Fitting a minibinder to an NlpC/P60 domain protein

The starting design was a 64-residue minibinder that laid two helices against an NlpC/P60 domain-containing protein from Gemmatimonadota. Every structure and outcome here was computed, and none was measured in an assay.

Target sequence: MWGGTQDNGFDCSGLIQYAYGQHGIRLPRMSRDQAHAGAEVTPVADALRPGDILLFSARPGAGVTHVGLYVGELKFIHSSNRGVKLSRLDPADPEGAYWLDRWVGARRVIP

Starting design: MSSSKAEFAIAKKILASILAALKKMKDGGDDDDDDEREQLIELIKDLEEEIARMDRLEKEAEER

A model of the two together, with the target as the first chain:
């Protein structure tokens, strides 16, 4: 579901841009550009902090195609074509294995 | 976690903005998909729990 507005849904990068924009942190509109925002965070669980932007790729070589917002405890919030979801990066969880397989980077934009 | 107190506070505010947007979508949304509305209700509850957890972690970091 692509809406881009706060009332009618968000695509993945629109959600991130909206949330941070409400607090004066301006981010690019597109996920591929958000992939270069802020400071690089090593994509391992122990390096993550709440607020970090998680970067995902649909397949090897595709570049960043999806983004989410880390909330702690191996959970992230993101907007997909099925709406906004809270998902896991936990390998013990079947959905978590899916996202871990696609996880390619993280960015920290909180100063 | 002394530096994490400030990070929890900022992250909490960012999540609160997402929560407000979700509640607006739930109240102003289309009625033709009850499954989508139910998913929003559950997401709102889950996000409220995550914000409450961050609030507790912020307070615990302050005590340490």
């Amino acid at each position: 579901m692509w809406g881009g507005t706060q009332d009618n849904g968000f695509d993945c990068s629109g959600l991130i841009q909206y949330a941070y924009g409400q607090h004066g942190i301006r981010l690019p509109r597109m996920s591929r550009d958000q992939a270069h925002a802020g400071a690089e965070v090593t994509p391992v669980a122990d390096a993550l902090r709440p607020g970090d932007i998680l970067l995902f790729s649909a397949r090897p070589g595709a570049g960043v195609t999806h983004v989410g917002l880390y909330v702690g405890e191996l959970k992230f919030i993101h907007s997909s074509n099925r709406g906004v979801k809270l998902s896991r990066l936990d390998p013990a969880d079947p959905e978590g294995a899916y996202w871990l397989d696609r996880w390619v980077g993280a960015r920290r934009v909180i100063p | 976690m002394s530096s994490s107190k400030a990070e929890f506070a900022i992250a909490k505010k960012i999540l609160a903005s997402i929560l407000a947007a979700l509640k607006k979508m739930k109240d102003g949304g289309d009625d033709d998909d009850d499954d989508e509305r139910e998913q929003l209700i559950e997401l709102i509850k889950d996000l409220e729990e995550e914000i409450a957890r961050m609030d507790r972690l912020e307070k615990e970091a302050e005590e340490r």

On the binder's first helix, Ile14 and Ile18 met the target around Ala19, while Phe8 and Ala11 rested on the target's Pro50. The second helix set Leu43 and Leu47 against the target's strands, and Glu50 and Arg53 formed salt bridges with its Lys75 and Glu73. Each variant was made from the working design, the best binder up to that point, and compared with it.

Glu36Phe, in the second helix, came out behind in the prediction. The glutamate had only grazed the target's Met1, whereas the phenylalanine lay against its Trp2. That new aromatic contact did not explain the setback.

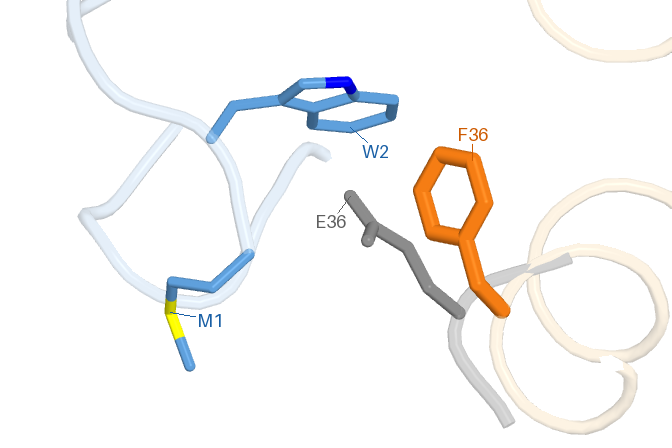
Glu36Phe beside target Met1 and Trp2, with the old side chain gray, the new one orange and target residues blue. The close-ups each come from a single predicted structure, whose polar contacts are dashed; the text goes by what most predictions agree on, which may be fewer bonds.

Arg53His, farther along that helix, was predicted to impair binding. Arginine had made both the salt bridge to target Glu73 and a hydrogen bond to the backbone of target Val71. Histidine touched and hydrogen-bonded to Glu73 alone, so arginine's reach and charge were probably missed.

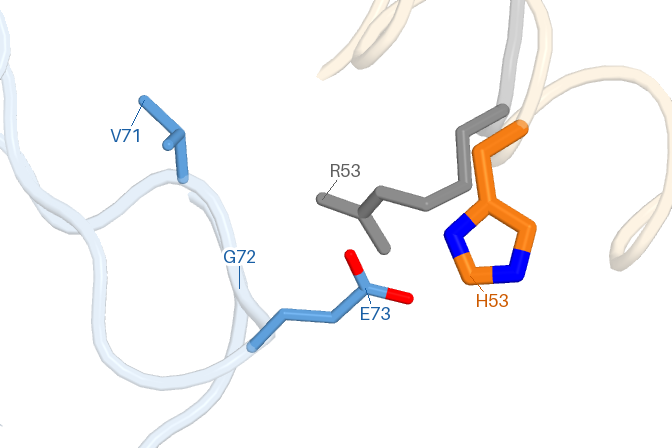
Arg53His with target Val71, Gly72 and Glu73.

With Leu47Asp, predicted affinity fell sharply. The leucine had rested on Ile77 in a target strand, and the variant could not be placed reliably on the target. A likely cause was the cost of burying a charge against a hydrophobic side chain.

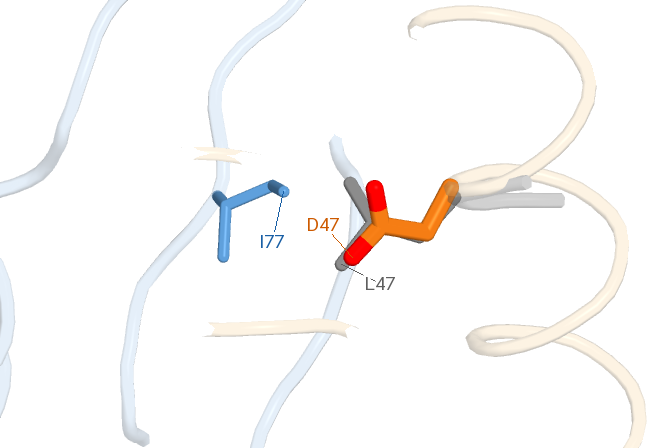
Leu47Asp with target Ile77.

Ile10Val + Leu43Phe + Glu50Gln came out far behind in the prediction. The original residues had contacted the target's Ile110, its strand from Val84 to Leu86, and its Lys75, respectively. No dependable arrangement emerged for the variant. The phenylalanine may have crowded the strand, but the three effects could not be separated.

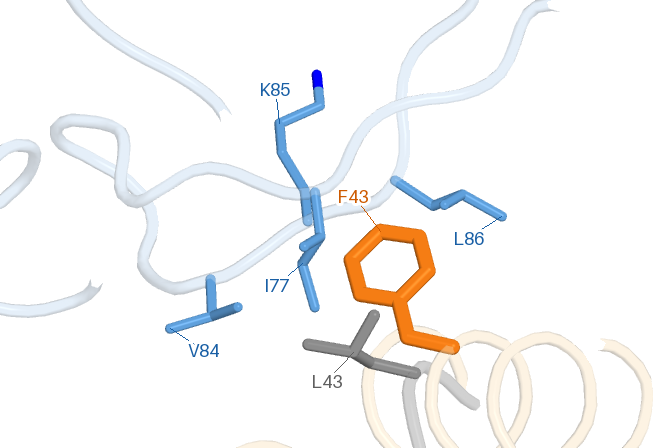
Leu43Phe with target Ile77, Val84, Lys85 and Leu86.

Glu50Ile left computed binding about the same. The salt bridge to target Lys75 gave way to hydrophobic contacts with target Val71 and Leu86. The binder's Asp46 also reached Leu86, while its Arg53 lost the backbone hydrogen bond. Gains and losses may have cancelled.

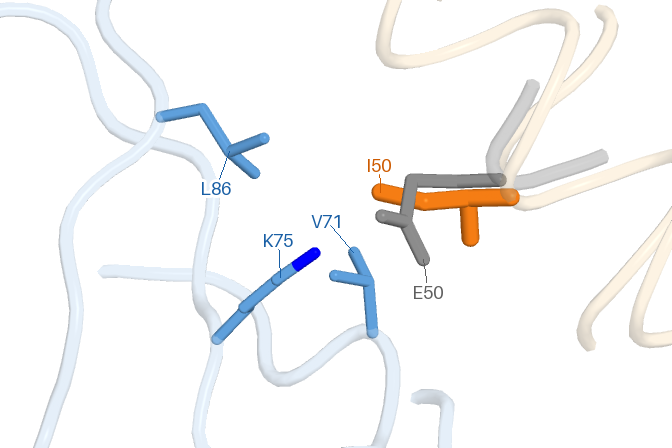
Glu50Ile with target Val71, Lys75 and Leu86.

Ile10Ser, in the first helix, made little difference to predicted affinity. The small, polar serine still touched the target's Ile110, suggesting that this contact did not require a bulky side chain. The starting sequence remained the working design.

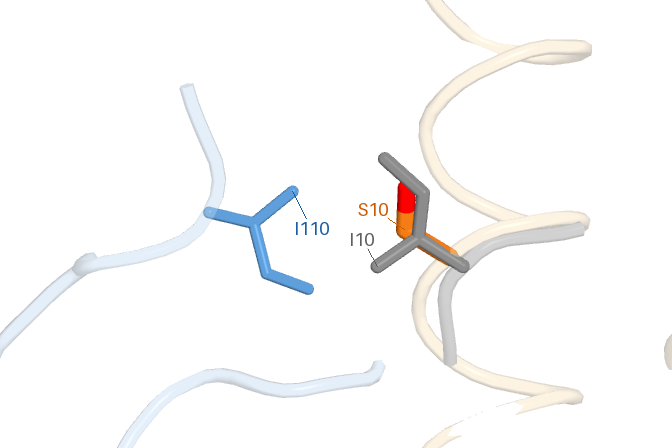
Ile10Ser with target Ile110.

Ser3Met, in the binder's N-terminal loop, was predicted to improve binding and entered the working design. Where serine had only brushed the target's Arg49, methionine lay against both Arg49 and the adjacent Pro50. Its long, flexible side chain plausibly covered the proline ring and the hydrocarbon stem of the arginine.

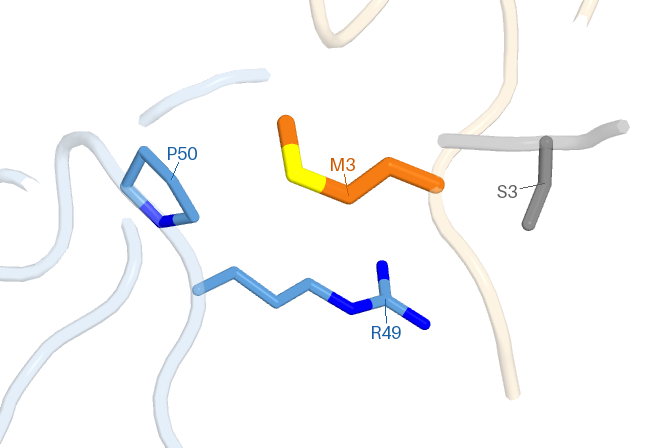
Ser3Met with target Arg49 and Pro50.

Met1Tyr came out about level in the prediction and was not kept. Methionine had scarcely reached target Arg49. Tyrosine leaned on target Pro50 and hydrogen-bonded to the side chain and backbone of target Glu73, and the binder's Ser2 gained a backbone hydrogen bond to Arg49. Pinning down a flexible chain end may have cost as much as these contacts returned.

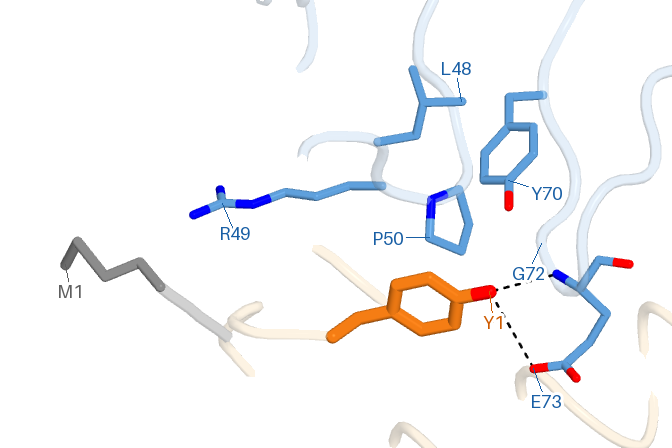
Met1Tyr, with the old binder laid onto the new pose, beside target Leu48, Arg49, Pro50, Tyr70, Gly72 and Glu73.

Computed binding went up with Ala11Val, which was carried forward. From the first helix, alanine had touched target Pro50, and valine reached target Ile110 as well. The binder's Leu15 also gained target Leu69. Better hydrophobic filling apparently outweighed two electrostatic costs: binder Glu7 lost its salt bridge to target Arg49, and binder Arg53 came close to the target's similarly charged Lys75.

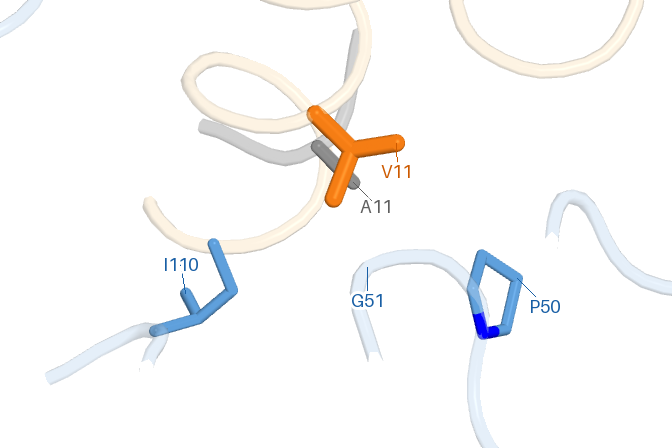
Ala11Val with target Pro50, Gly51 and Ile110.

Val11Pro was predicted to destabilize the complex severely. Proline still touched target Pro50 and Ile110, and binder Glu7 regained its salt bridge, though binder Leu15 lost target Leu69. The likelier problem was the backbone, since proline lacks the amide hydrogen that a helix uses for its own hydrogen bonds.

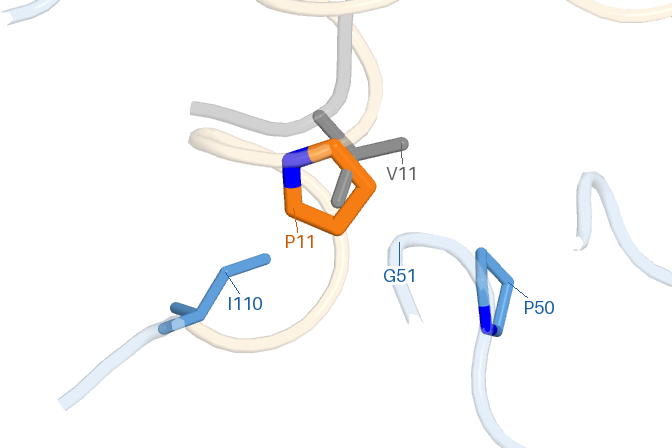
Val11Pro with target Pro50, Gly51 and Ile110.

Met1Ser + Glu7Gln + Ile10Leu came out ahead in the prediction and became the working design. Ser1 made a backbone hydrogen bond to target Arg49, where methionine had held no lasting contact. Gln7 stayed on target Ile110 and added a hydrogen bond to the backbone of Pro111, the target's last residue. Leu10 kept isoleucine's contacts with those two and added target His23, while binder Val11 gained target Gly51. A neutral amide may have suited the chain's end better than an acid, but no single substitution could be credited.

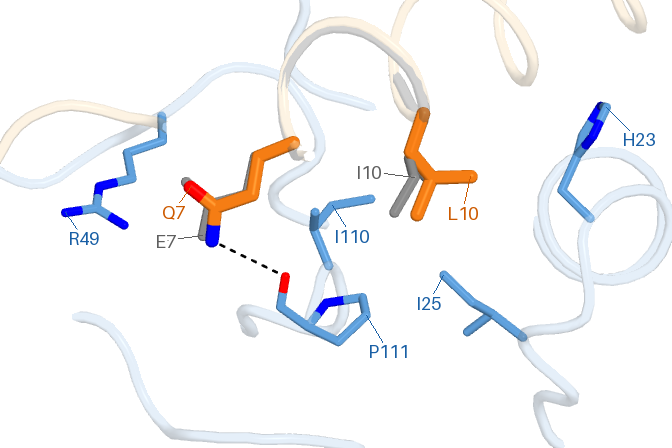
Ile10Leu and Glu7Gln with target His23, Ile25, Arg49, Ile110 and Pro111.

Met54Ser, in the second helix, sent computed binding down. Methionine had reached target Pro50, but serine found no lasting partner, and binder Val11 lost target Gly51. Serine was probably too short and polar to help cover this loop.

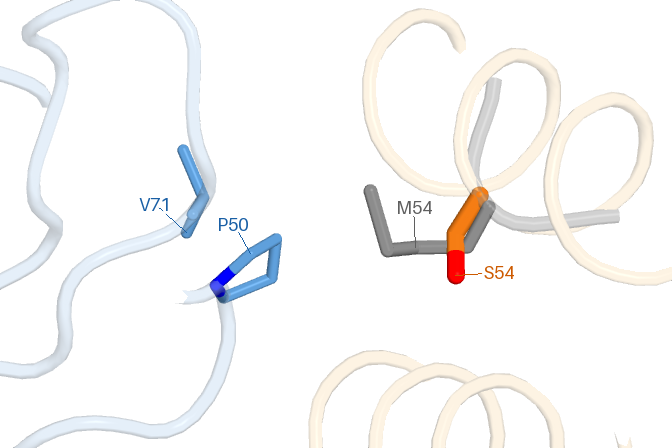
Met54Ser with target Pro50 and Val71.

With Met54Leu, predicted affinity held steady. Leucine preserved the contact with target Pro50, and binder Arg53 gained one with target Gly72. Methionine stayed, although either sizeable hydrophobic residue seemed to serve.

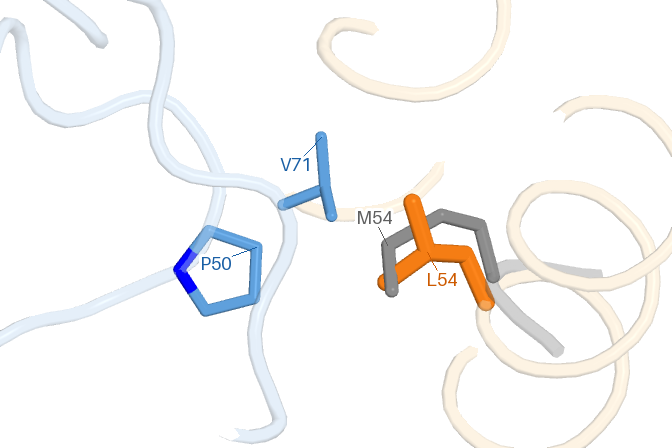
Met54Leu with target Pro50 and Val71.

Ile14Leu, midway along the first helix, roughly tied in the prediction and was set aside. Leucine kept target Ala19 and Tyr20 but traded target His23 for Leu69, while the binder's Leu10 and Val11 shed some contacts. The site appeared to accept either hydrophobic shape.

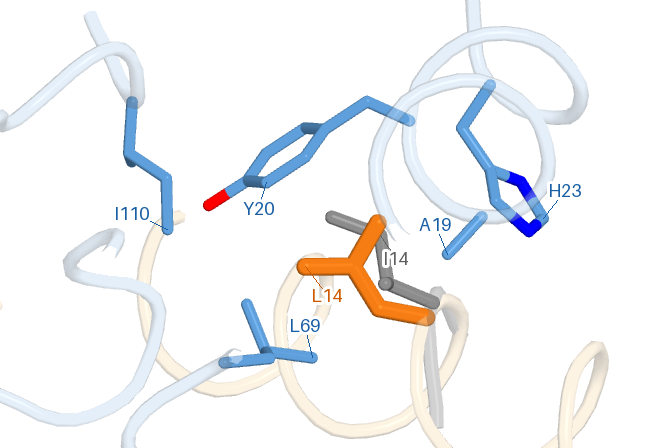
Ile14Leu with target Ala19, Tyr20, His23, Leu69 and Ile110.

Glu42Lys had no clear effect on computed binding. Neither residue at this second-helix position engaged the target consistently, which probably explained why reversing the charge mattered so little.

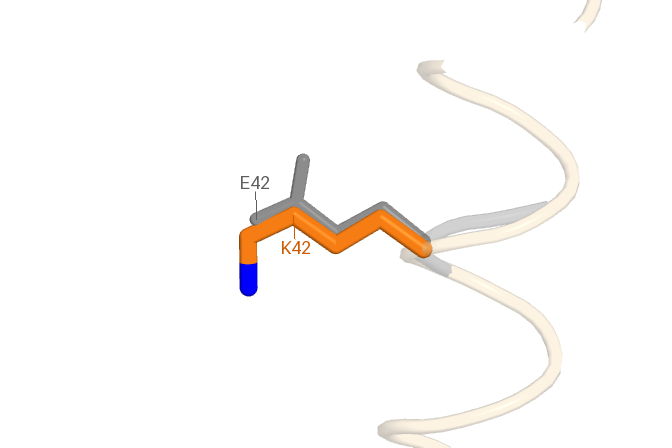
Glu42Lys, with no target residue near enough to draw.

Gln39Ala, one helical turn away, also left predicted affinity about where it was. Glutamine had no persistent partner on the target, and neither did alanine, so there was apparently little to lose.

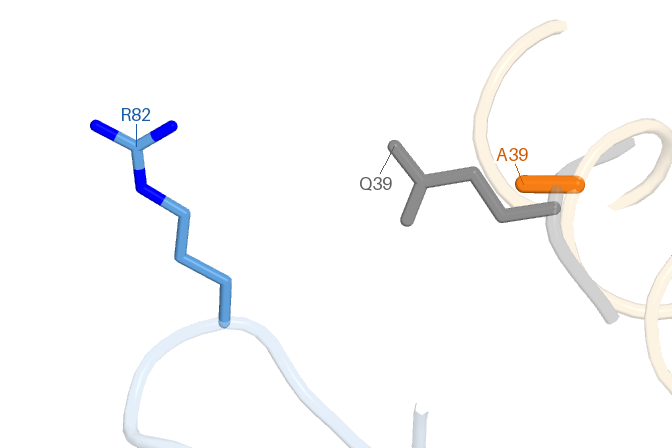
Gln39Ala with target Arg82.

Met3Tyr + Leu22Tyr + Lys24Asn was predicted to destabilize the complex. Tyr3 kept methionine's contacts, adding target Ile110 and a hydrogen bond to the backbone of target Pro50. In the first helix, Tyr22 kept target Val84 and added Phe10, but Asn24 gave up lysine's salt bridge to target Asp7. The binder's Ile18, Met25 and Leu43 also lost hydrophobic contacts, though its Glu50 gained target Leu86. Either the missing charge or the bulky rings could have been responsible.

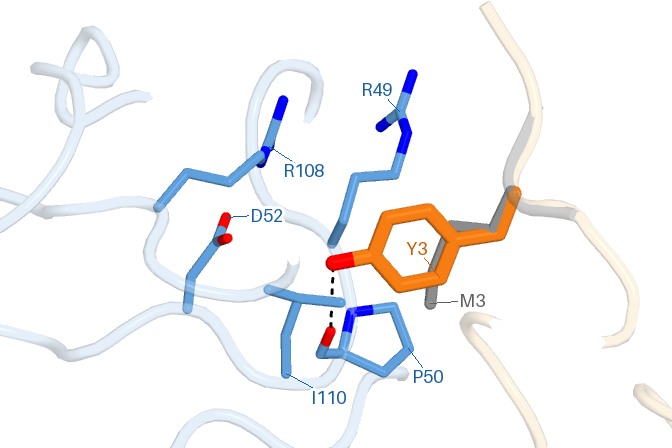
Met3Tyr with target Arg49, Pro50, Asp52, Arg108 and Ile110.

Ala21Ile, in the first helix, came out roughly even in the prediction. Alanine had by then been touching target Asp7, whereas isoleucine met the target's aromatic Phe10 and Tyr18. The binder's Ser17, Ile18 and Met25 each lost a contact, so the added bulk may simply have redistributed the packing.

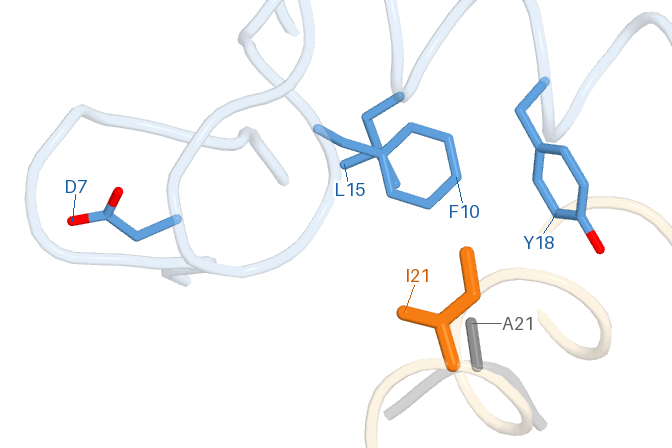
Ala21Ile with target Asp7, Phe10, Leu15 and Tyr18.

Ser17Thr left computed binding essentially unchanged and was not adopted. Threonine retained serine's contact with Gln22 and hydrogen bond to His23 on the target helix. It also touched target Tyr18, without evident benefit.

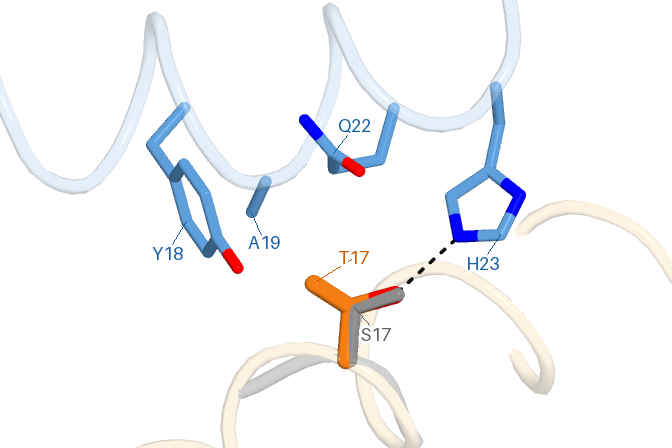
Ser17Thr with target Tyr18, Ala19, Gln22 and His23.

The best design overall carried Met1Ser + Ser3Met + Glu7Gln + Ile10Leu + Ala11Val. It came out far ahead of the start in the prediction, with a confidently modelled interface.

Final design: SSMSKAQFALVKKILASILAALKKMKDGGDDDDDDEREQLIELIKDLEEEIARMDRLEKEAEER

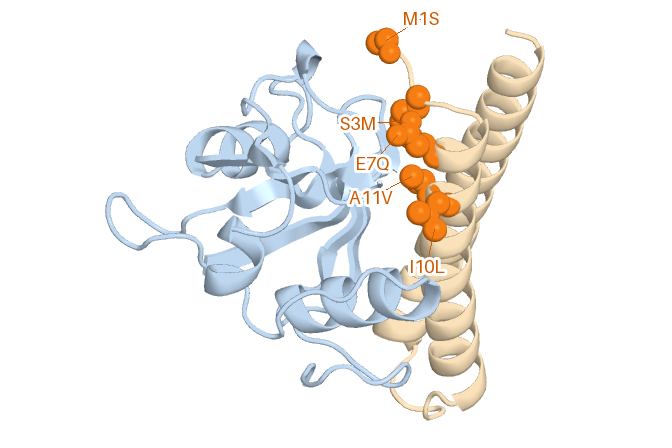
The whole final complex, with the target pale blue, the binder pale orange and side chains that differ from the start as orange spheres.

The predictions favored hydrophobic cover around the target's Pro50 and Ile110: methionine at binder position 3, valine at 11, and methionine or leucine at 54. Ser1, Gln7 and Leu10 were favored as a group. The rest of the modelled interface rested on isoleucine or leucine at binder position 14, together with Ile18, Leu22, Leu43 and Leu47, set against the target's helix and strands.

Among the binder's polar contacts, the predictions preferred arginine to histidine at 53, facing target Glu73, and accepted serine or threonine at 17. Glu50 could trade its salt bridge for hydrophobic contact, while Lys24 was never tested alone. They argued against a buried acid at 47, proline at 11, a short polar residue at 54 and phenylalanine at 36. Aromatic residues at 22 and 43 deserved caution too, though each was tried only alongside other substitutions.